# Sequence changes in a minibinder modelled against a Clostridium nucleotidyltransferase

The target was a nucleotidyltransferase family protein from Clostridium, or possibly one domain of it.

Target sequence: MNLKFEDLYYIADKLNANDIRWVIGSSVLLYFHGIVDKPNDIDIIIDEKDIVRAKKIFDEIGIEENKENMEPFLTEYFYTYIVKNTYVDVMCNFALRHDYGIYRFILDEEAIVENKKVNDSVLPLSSLEDWYVLYQLMPGRESKIKMIEDYLKENGVESFGLLQRALKQELPVKVVESIKLIYDVKE

Starting minibinder: MTREEFIRRIITQMYRAVVRRRKRRGSLPERFRRSIERGIRDLMEDPALSPEDRRRLEEILRML

Backbone model:
């Protein structure tokens, strides 16, 4: 089922009007880079300082669905909502377990790499570099990993600081090697 | 590849990215500038950074 973009704009307008720090990731992020054509749902990450207020907003505009935290997700706050006609995963302190430790997505000013304007709405986007790392720690994301890798090899890395920050955390050797490969971009 | 070689490749890609963005617009977006600065800060603390590669990072900083 395809995402209804008017639902995304509605959510963004509500969050922005309440000064929530948040960022869009996953398939919607890939869509705005032309990597996927048909995002299915919305994945967002909320700053910890705002998660309580954000939950109240989502309780007012949507219906919470039951969801169990599944391996490898160790995300501290993970809620699923239906807002109008669209599924929204709302995360805070996003984290993933792997064989060598726990990897954490850090939401700060640097992690929001673009405030994309669509009509009258502002959509804060995370980085492809962060999601390149995150997807490799999730099962069943091989196609998306390859597509992001190809994109970064063709267009070059832009979020150098974010990749260096990622490399400071414990990562599987295969993920570290994949990061080295995206720096092997020819002219 | 060695860590020193990996660092050198990162520096080369940083330089190219800065030059490309300046050529296109004449100035650097603030978020891009901050990303490069943070990446350089991290590399400056790496014990595998050669003196030559340190000078290359300093040159990139002056371009920001």
């Amino acid at each position: 089922m395809n995402l209804k973009f008017e639902d995304l704009y509605y959510i963004a307008d509500k969050l922005n009007a309440n000064d929530i720090r948040w960022v869009i990731g996953s398939s919607v992020l890939l869509y705005f880079h032309g990597i996927v054509d048909k995002p299915n749902d919305i994945d967002i990450i909320i700053d910890e300082k705002d998660i309580v207020r954000a939950k109240k907003i989502f309780d007012e505009i949507g219906i919470e669905e039951n969801k169990e935290n599944m391996e490898p997700f160790l995300t501290e706050y993970f809620y699923t909502y239906i807002v109008k006609n669209t599924y929204v995963d709302v995360m805070c302190n996003f984290a993933l377990r792997h064989d060598y430790g726990i990897y954490r997505f850090i939401l700060d000013e640097e992690a929001i790499v673009e405030n994309k304007k669509v009509n009258d709405s502002v959509l804060p986007l995370s980085s492809l570099e962060d999601w390149y790392v995150l997807y490799q720690l999730m099962p069943g994301r091989e196609s998306k990993i390859k597509m992001i890798e190809d994109y970064l090899k063709e267009n070059g890395v832009e979020s150098f600081g974010l990749l260096q920050r990622a490399l400071k955390q414990e990562l599987p050797v295969k993920v570290v090697e994949s990061i080295k490969l995206i720096y092997d971009v020819k002219e | 590849m060695t860590r020193e070689e990996f660092i050198r490749r990162i520096i080369t890609q940083m330089y190219r990215a800065v030059v490309r963005r300046r050529k296109r617009r004449g100035s650097l977006p603030e978020r891009f500038r901050r990303s490069i600065e943070r990446g350089i800060r991290d590399l400056m603390e790496d014990p595998a950074l050669s003196p030559e590669d340190r000078r290359r990072l300093e040159e990139i900083l002056r371009m920001l």

All structures and binding outcomes described here were predicted by computer, and none was measured.

## 1. M1→Y

The first mutant carried M1→Y at the binder's N-terminus, where the methionine only grazed target K180. In the presence of this change, predicted binding appeared essentially unaffected, and the starting design remained the incumbent.

The tyrosine lay against target K180 and D184 and hydrogen-bonded to the latter. Contacts made from a chain end, which is often mobile, may have been too peripheral to matter.

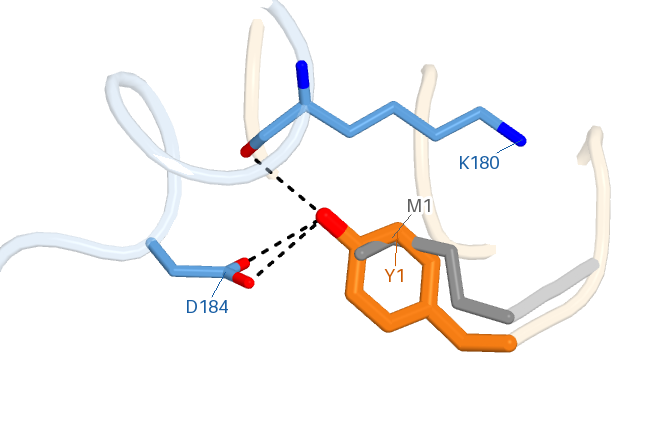
M1→Y beside target K180 and D184, with the old side chain in gray, the new one in orange and target residues in blue. Dashes in these pictures mark polar contacts in a single prediction; the description keeps to bonds found in a majority of the models.

## 2. R16→A

In the binder's first helix, R16→A removed an arginine that formed a salt bridge with target E187 and a hydrogen bond to the backbone of target V185. The model estimated that this did not appreciably change binding, so the incumbent stood.

The alanine had no lasting contact with the target, although binder Q13 gained a hydrogen bond to the backbone of target I182. Either this compensated, or the arginine's links to the target's C-terminal tail were worth little, as is common for exposed ion pairs.

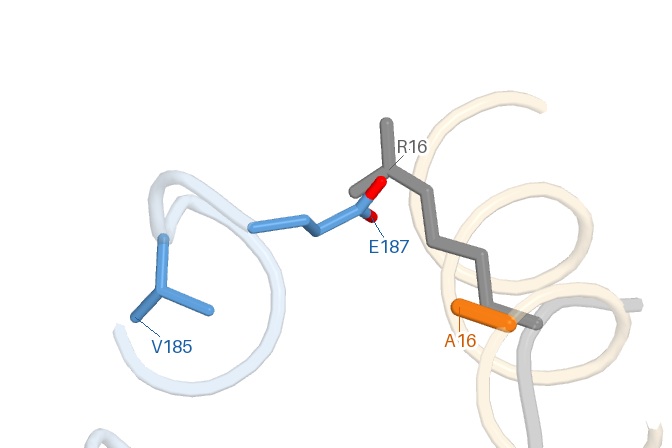
R16→A with target V185 and E187.

## 3. I36→H

The change I36→H fell in the binder's second helix, where the isoleucine rested against the ring of target F160. Under this change, predicted affinity went down sharply, and the mutant was discarded.

The model could not place the binder with confidence, so no new contacts could be read. A rigid, polar imidazole probably fitted poorly among the nonpolar side chains gathered around target F160.

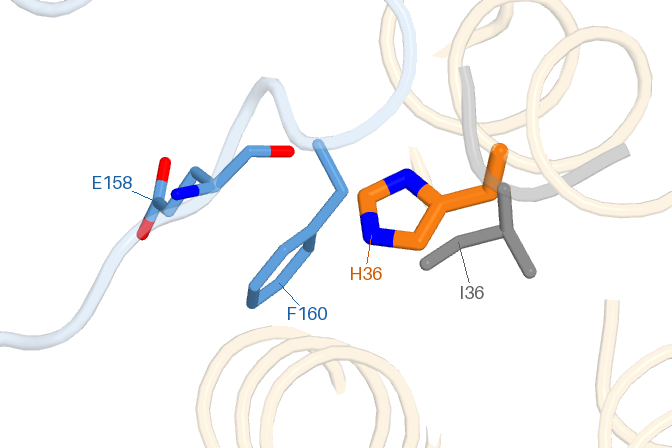
I36→H with target E158 and F160.

## 4. S35→N

Binder S35, also in the second helix, hydrogen-bonded to the backbone of target E158, F160 and G161, where a loop led into a helix. As a variant of the incumbent, S35→N was predicted to be a stronger binder, and it was carried forward.

The asparagine kept the bonds to target F160 and G161, gave up that to E158 and packed against S159. Binder R31 also settled against target I112. The larger polar side chain may have filled the site more fully while still satisfying the target's backbone.

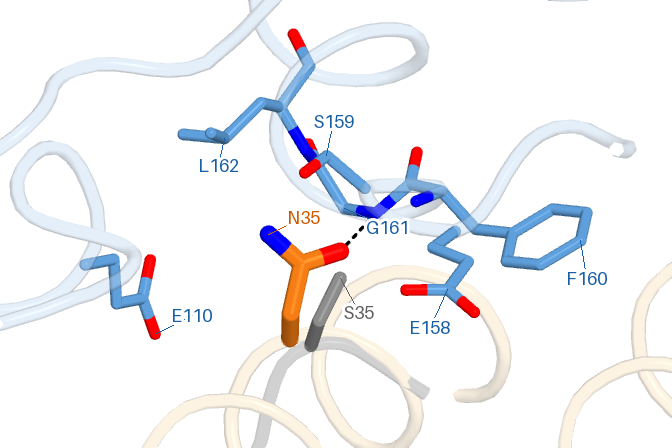
S35→N with target E110 and the segment from E158 to L162.

## 5. L43→Y

Farther along the second helix, L43→Y replaced a leucine that only brushed target Q164. Upon this change, the complex was predicted to form far less readily, and the incumbent was retained.

No reliable binding arrangement emerged, and the leucine's marginal contact did not explain so large a loss. The bulkier tyrosine may have crowded the interface or disturbed the packing between the binder's own helices.

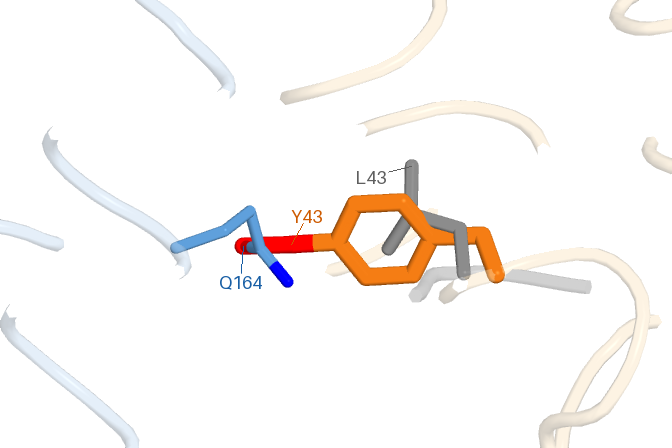
L43→Y with target Q164.

## 6. G39→A

The change G39→A added a methyl group in the binder's second helix, at a glycine that made only faint contact with target G161. In its presence, modelled binding appeared enhanced, and the design with N35 and A39 became the incumbent.

The alanine packed on target F160, and its backbone hydrogen-bonded to target Q164. Meanwhile, binder N35 lost its main-chain bond to target G161, and binder R38 and D42 no longer packed on target G161 and K168, respectively. The methyl group plausibly filled a small gap beside the phenylalanine, and alanine also stabilizes helices better than glycine does.

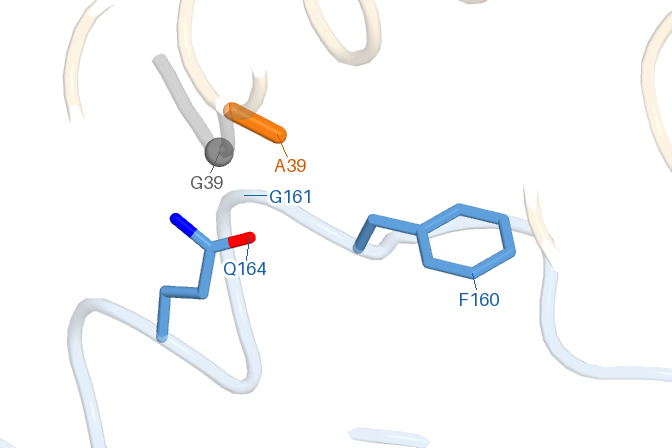
G39→A with target F160, G161 and Q164.

## 7. Q13→V

Binder Q13 extended from the first helix to lie against target F160, Y183 and V185. The model estimated that Q13→V diminished binding, and the change was not kept.

The valine still met both aromatic rings but fell short of target V185. Binder R20 and A39 lost their hydrogen bonds to target N155 and Q164, and new contacts from binder R9, N35 and R38 evidently did not compensate. The site seemed to favor glutamine's reach and flexibility over a short, branched side chain, which is also less suited to a helix.

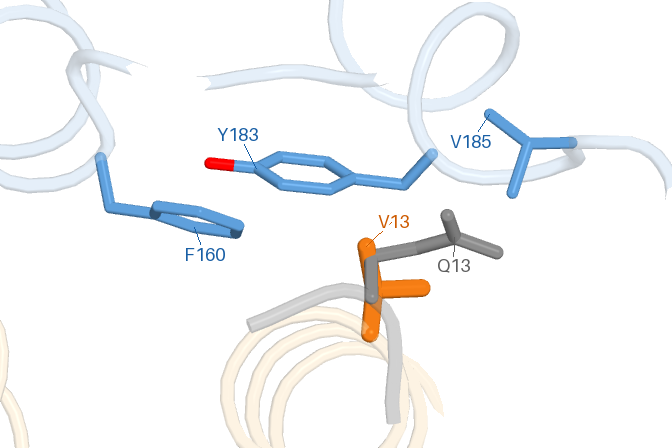
Q13→V with target F160, Y183 and V185.

## 8. F6→W

Near the start of the binder's first helix, F6→W enlarged a ring that sat against target L167, K180 and Y183. Under this change, computed affinity went down, and the incumbent stayed in place.

The tryptophan touched the same target residues, so its extra bulk brought no new packing partner. Binder N35 gained contacts with target G161, while binder A39 lost its bond to target Q164. These shifts did not clearly explain the decline, but the indole may have been too large for a site that accommodated phenylalanine.

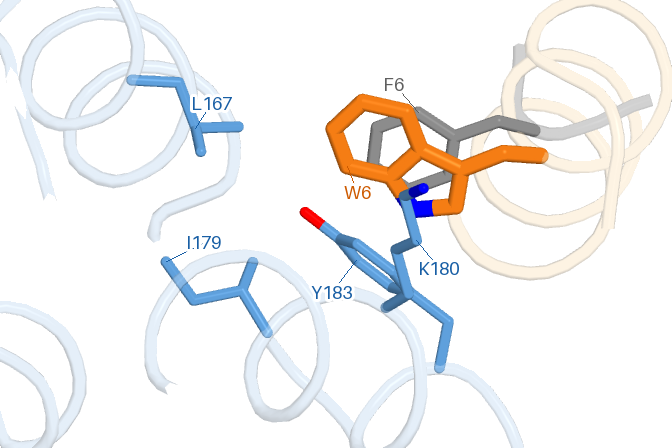
F6→W with target L167, I179, K180 and Y183.

## 9. A17→Y

The change A17→Y put an aromatic ring in the first helix, where the binder's alanine touched target F160. The mutant was predicted to be about as effective a binder as the incumbent and did not replace it.

The tyrosine packed on target E158 as well as F160, and binder Q13 gained hydrogen bonds to the backbone of target V157 and I182. However, binder I36 lost contact with target F160, and binder A39 lost its bond to target Q164. There was apparently room for the ring, but its gains seemed to be offset elsewhere.

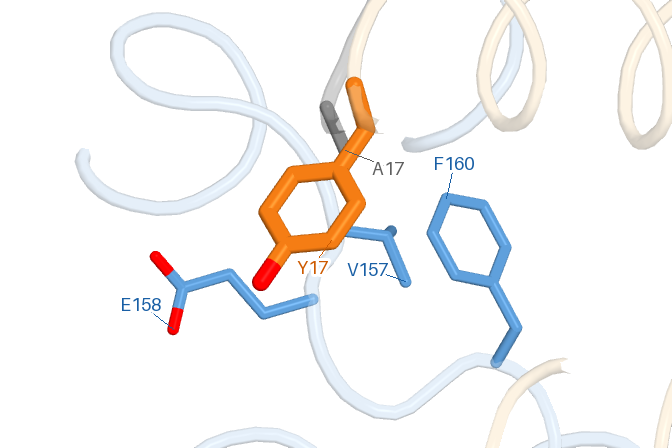
A17→Y with target V157, E158 and F160.

## 10. I10→V

Binder I10, in the first helix, lay against target F160 and Y183 in the incumbent. Upon I10→V, the modelled complex formed about as readily as before, and the isoleucine was retained.

The valine preserved both contacts, while binder N35 exchanged a hydrogen bond to the backbone of target F160 for one to that of E158. A slightly smaller aliphatic side chain appeared sufficient here.

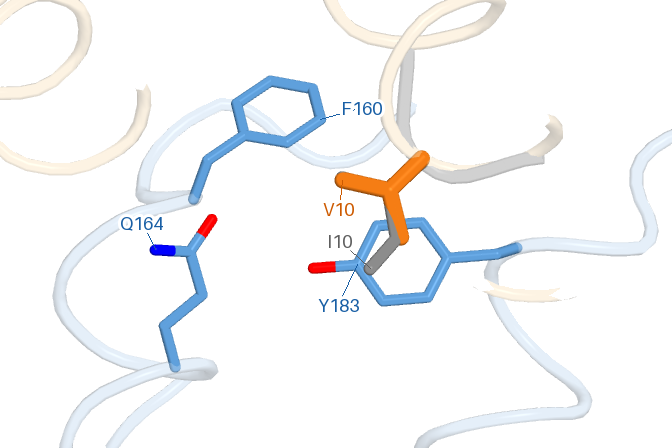
I10→V with target F160, Q164 and Y183.

## 11. N35→I

The change N35→I replaced the binder asparagine that packed on target S159 and hydrogen-bonded to the backbone of F160 and G161. With isoleucine present, predicted binding appeared diminished, and the mutant was set aside.

The isoleucine only skimmed target E110 and the stretch from E158 to G161. Binder R31 and F32 also lost their packing on target I112 and E158, although binder D42 gained a hydrogen bond to target Q164. A hydrocarbon side chain cannot accept hydrogen bonds, so it probably left the target's backbone amides without a partner.

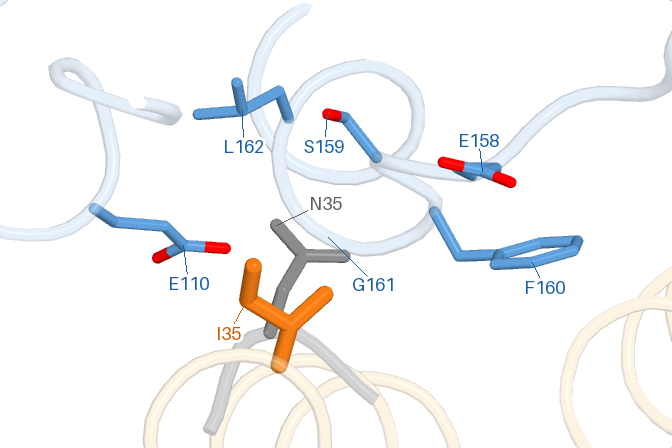
N35→I with target E110 and residues E158 to L162.

## 12. N35→S

The change N35→S restored the original serine, now alongside binder A39, in place of the asparagine that engaged target S159, F160 and G161. The model estimated that this left binding about the same, and the incumbent kept its asparagine.

The serine hydrogen-bonded to the backbone of target F160 and G161 but did not pack on S159. Binder R38 and D42 gained packing on target G161 and Q164, while binder R31 lost its contact with target I112 and binder A39 its bond to Q164. Asparagine's earlier advantage therefore seemed to depend on its surroundings, whereas hydrogen bonding to the backbone was common to both residues.

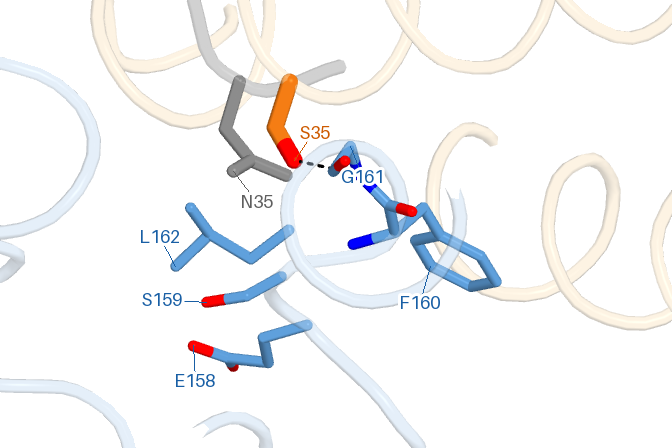
N35→S with target residues E158 to L162.

## 13. R25→E

The change R25→E reversed a charge at the end of the binder's first helix, where the arginine made no persistent contact with the target. Under this change, predicted affinity went up, and E25 joined N35 and A39 in the incumbent.

The glutamate likewise stayed clear of the target, so contacts did not account for the gain. Because this position closed a run of basic residues in the binder, an acidic side chain may have eased repulsion and steadied the helix.

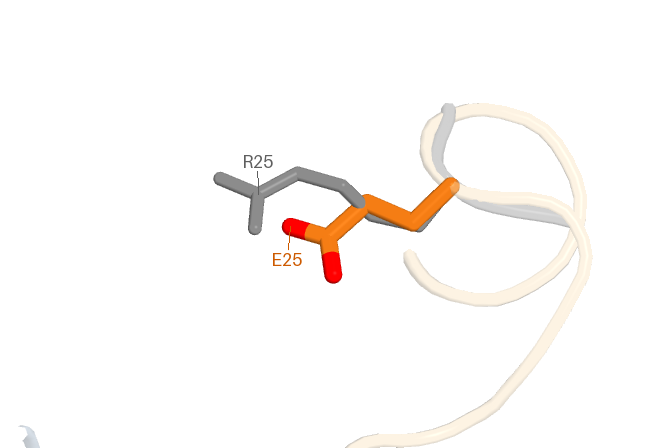
R25→E, with no target residue near enough to be drawn.

## 14. N35→D

The change N35→D exchanged an amide for a carboxylate of similar size, at the binder residue that packed on target S159 and bonded to the backbone of F160 and G161. This variant was predicted to be a stronger binder than the incumbent and took its place.

The aspartate kept those contacts, added packing on target G161 and extended the hydrogen bonding to the backbone of L162. Binder R34 gained a salt bridge with target E110, and binder D42 again packed on target K168. Binder I10 lost contact with target F160, and binder R31 lost its bonds to the backbone of target E109 and I112.

The first turn of a helix presents unpaired amide NH groups and a partial positive charge, so the carboxylate probably capped the target helix beginning at F160. This reading also fitted the other residues tried, since serine and asparagine offer neutral acceptors and isoleucine offers none.

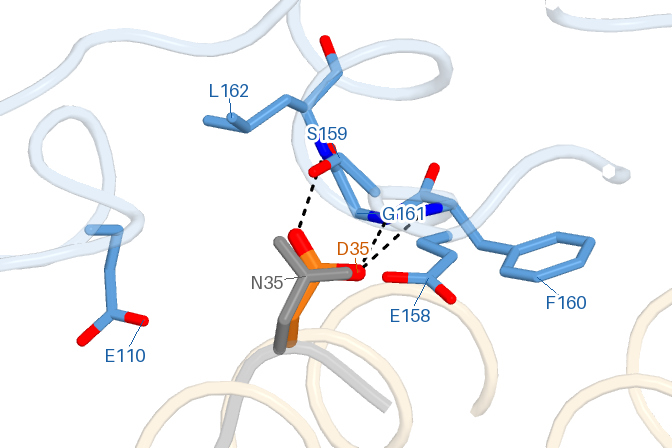
N35→D with target E110 and the stretch from E158 to L162.

## 15. I36→V

The change I36→V shortened the binder isoleucine that rested on target F160. Upon this change, the complex was predicted to form about as readily, and the incumbent was unchanged.

The valine scarcely reached target F160. Close packing from this position was thus apparently dispensable, which suggested that histidine had failed through its shape or polarity rather than through the loss of that contact.

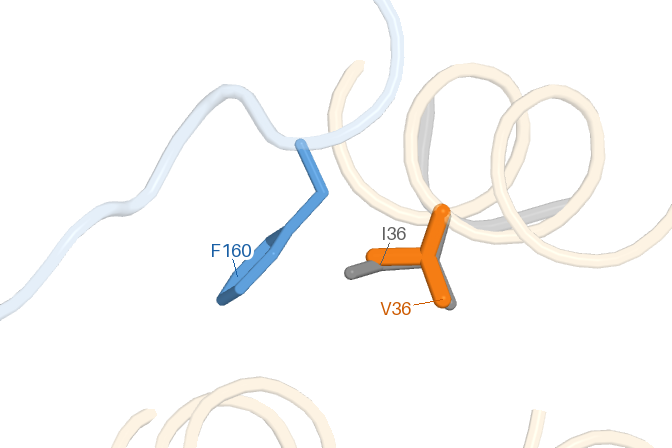
I36→V with target F160.

## The best design and the preferences of the target

The best design combined R25→E, S35→D (reached through asparagine) and G39→A. It was predicted to bind far better than the starting design, with a confidently modelled interface.

Final sequence: MTREEFIRRIITQMYRAVVRRRKREGSLPERFRRDIERAIRDLMEDPALSPEDRRRLEEILRML

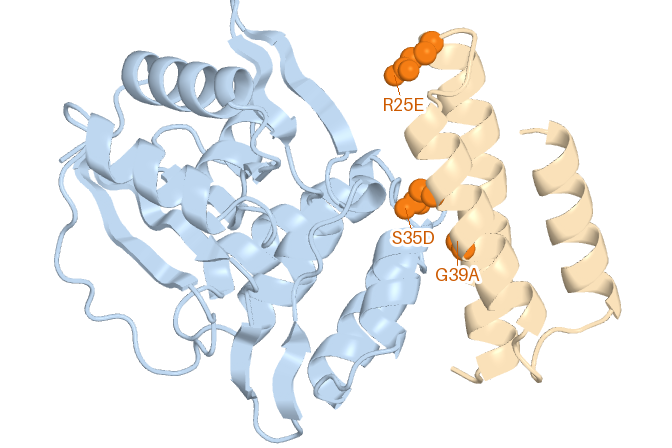
The final complex, with the target in pale blue, the binder in pale orange and the side chains that differ from the start as orange spheres.

The predictions favored a binder that surrounded target F160 and capped the helix beginning there. At binder position 35 they called for a small hydrogen-bond acceptor, preferably aspartate, facing the backbone of target F160, G161 and L162. Binder Q13, M14, A17, I36 and A39 enclosed the phenylalanine ring, with alanine preferred to glycine at 39 and glutamine to valine at 13. Binder F6 covered a neighboring patch of target L167, K180 and Y183, and binder I10 and Q13 also lay on Y183. Valine was tolerated at binder positions 10 and 36, and tyrosine at 17.

Around this center, binder R9 paired with target D184, R16 with E187, R21 and R24 with E158, R34 with E109 and E110, and D42 with K168. Of these binder residues only R16 was changed, and it appeared dispensable. Away from the interface, glutamate was favored over arginine at binder position 25.

The predictions argued most strongly against histidine at binder position 36 and tyrosine at 43, and also against tryptophan at 6, valine at 13 and isoleucine at 35. Overall, they favored compact side chains matched to the target's backbone and aromatic surface, and none of the larger rings tried improved predicted binding.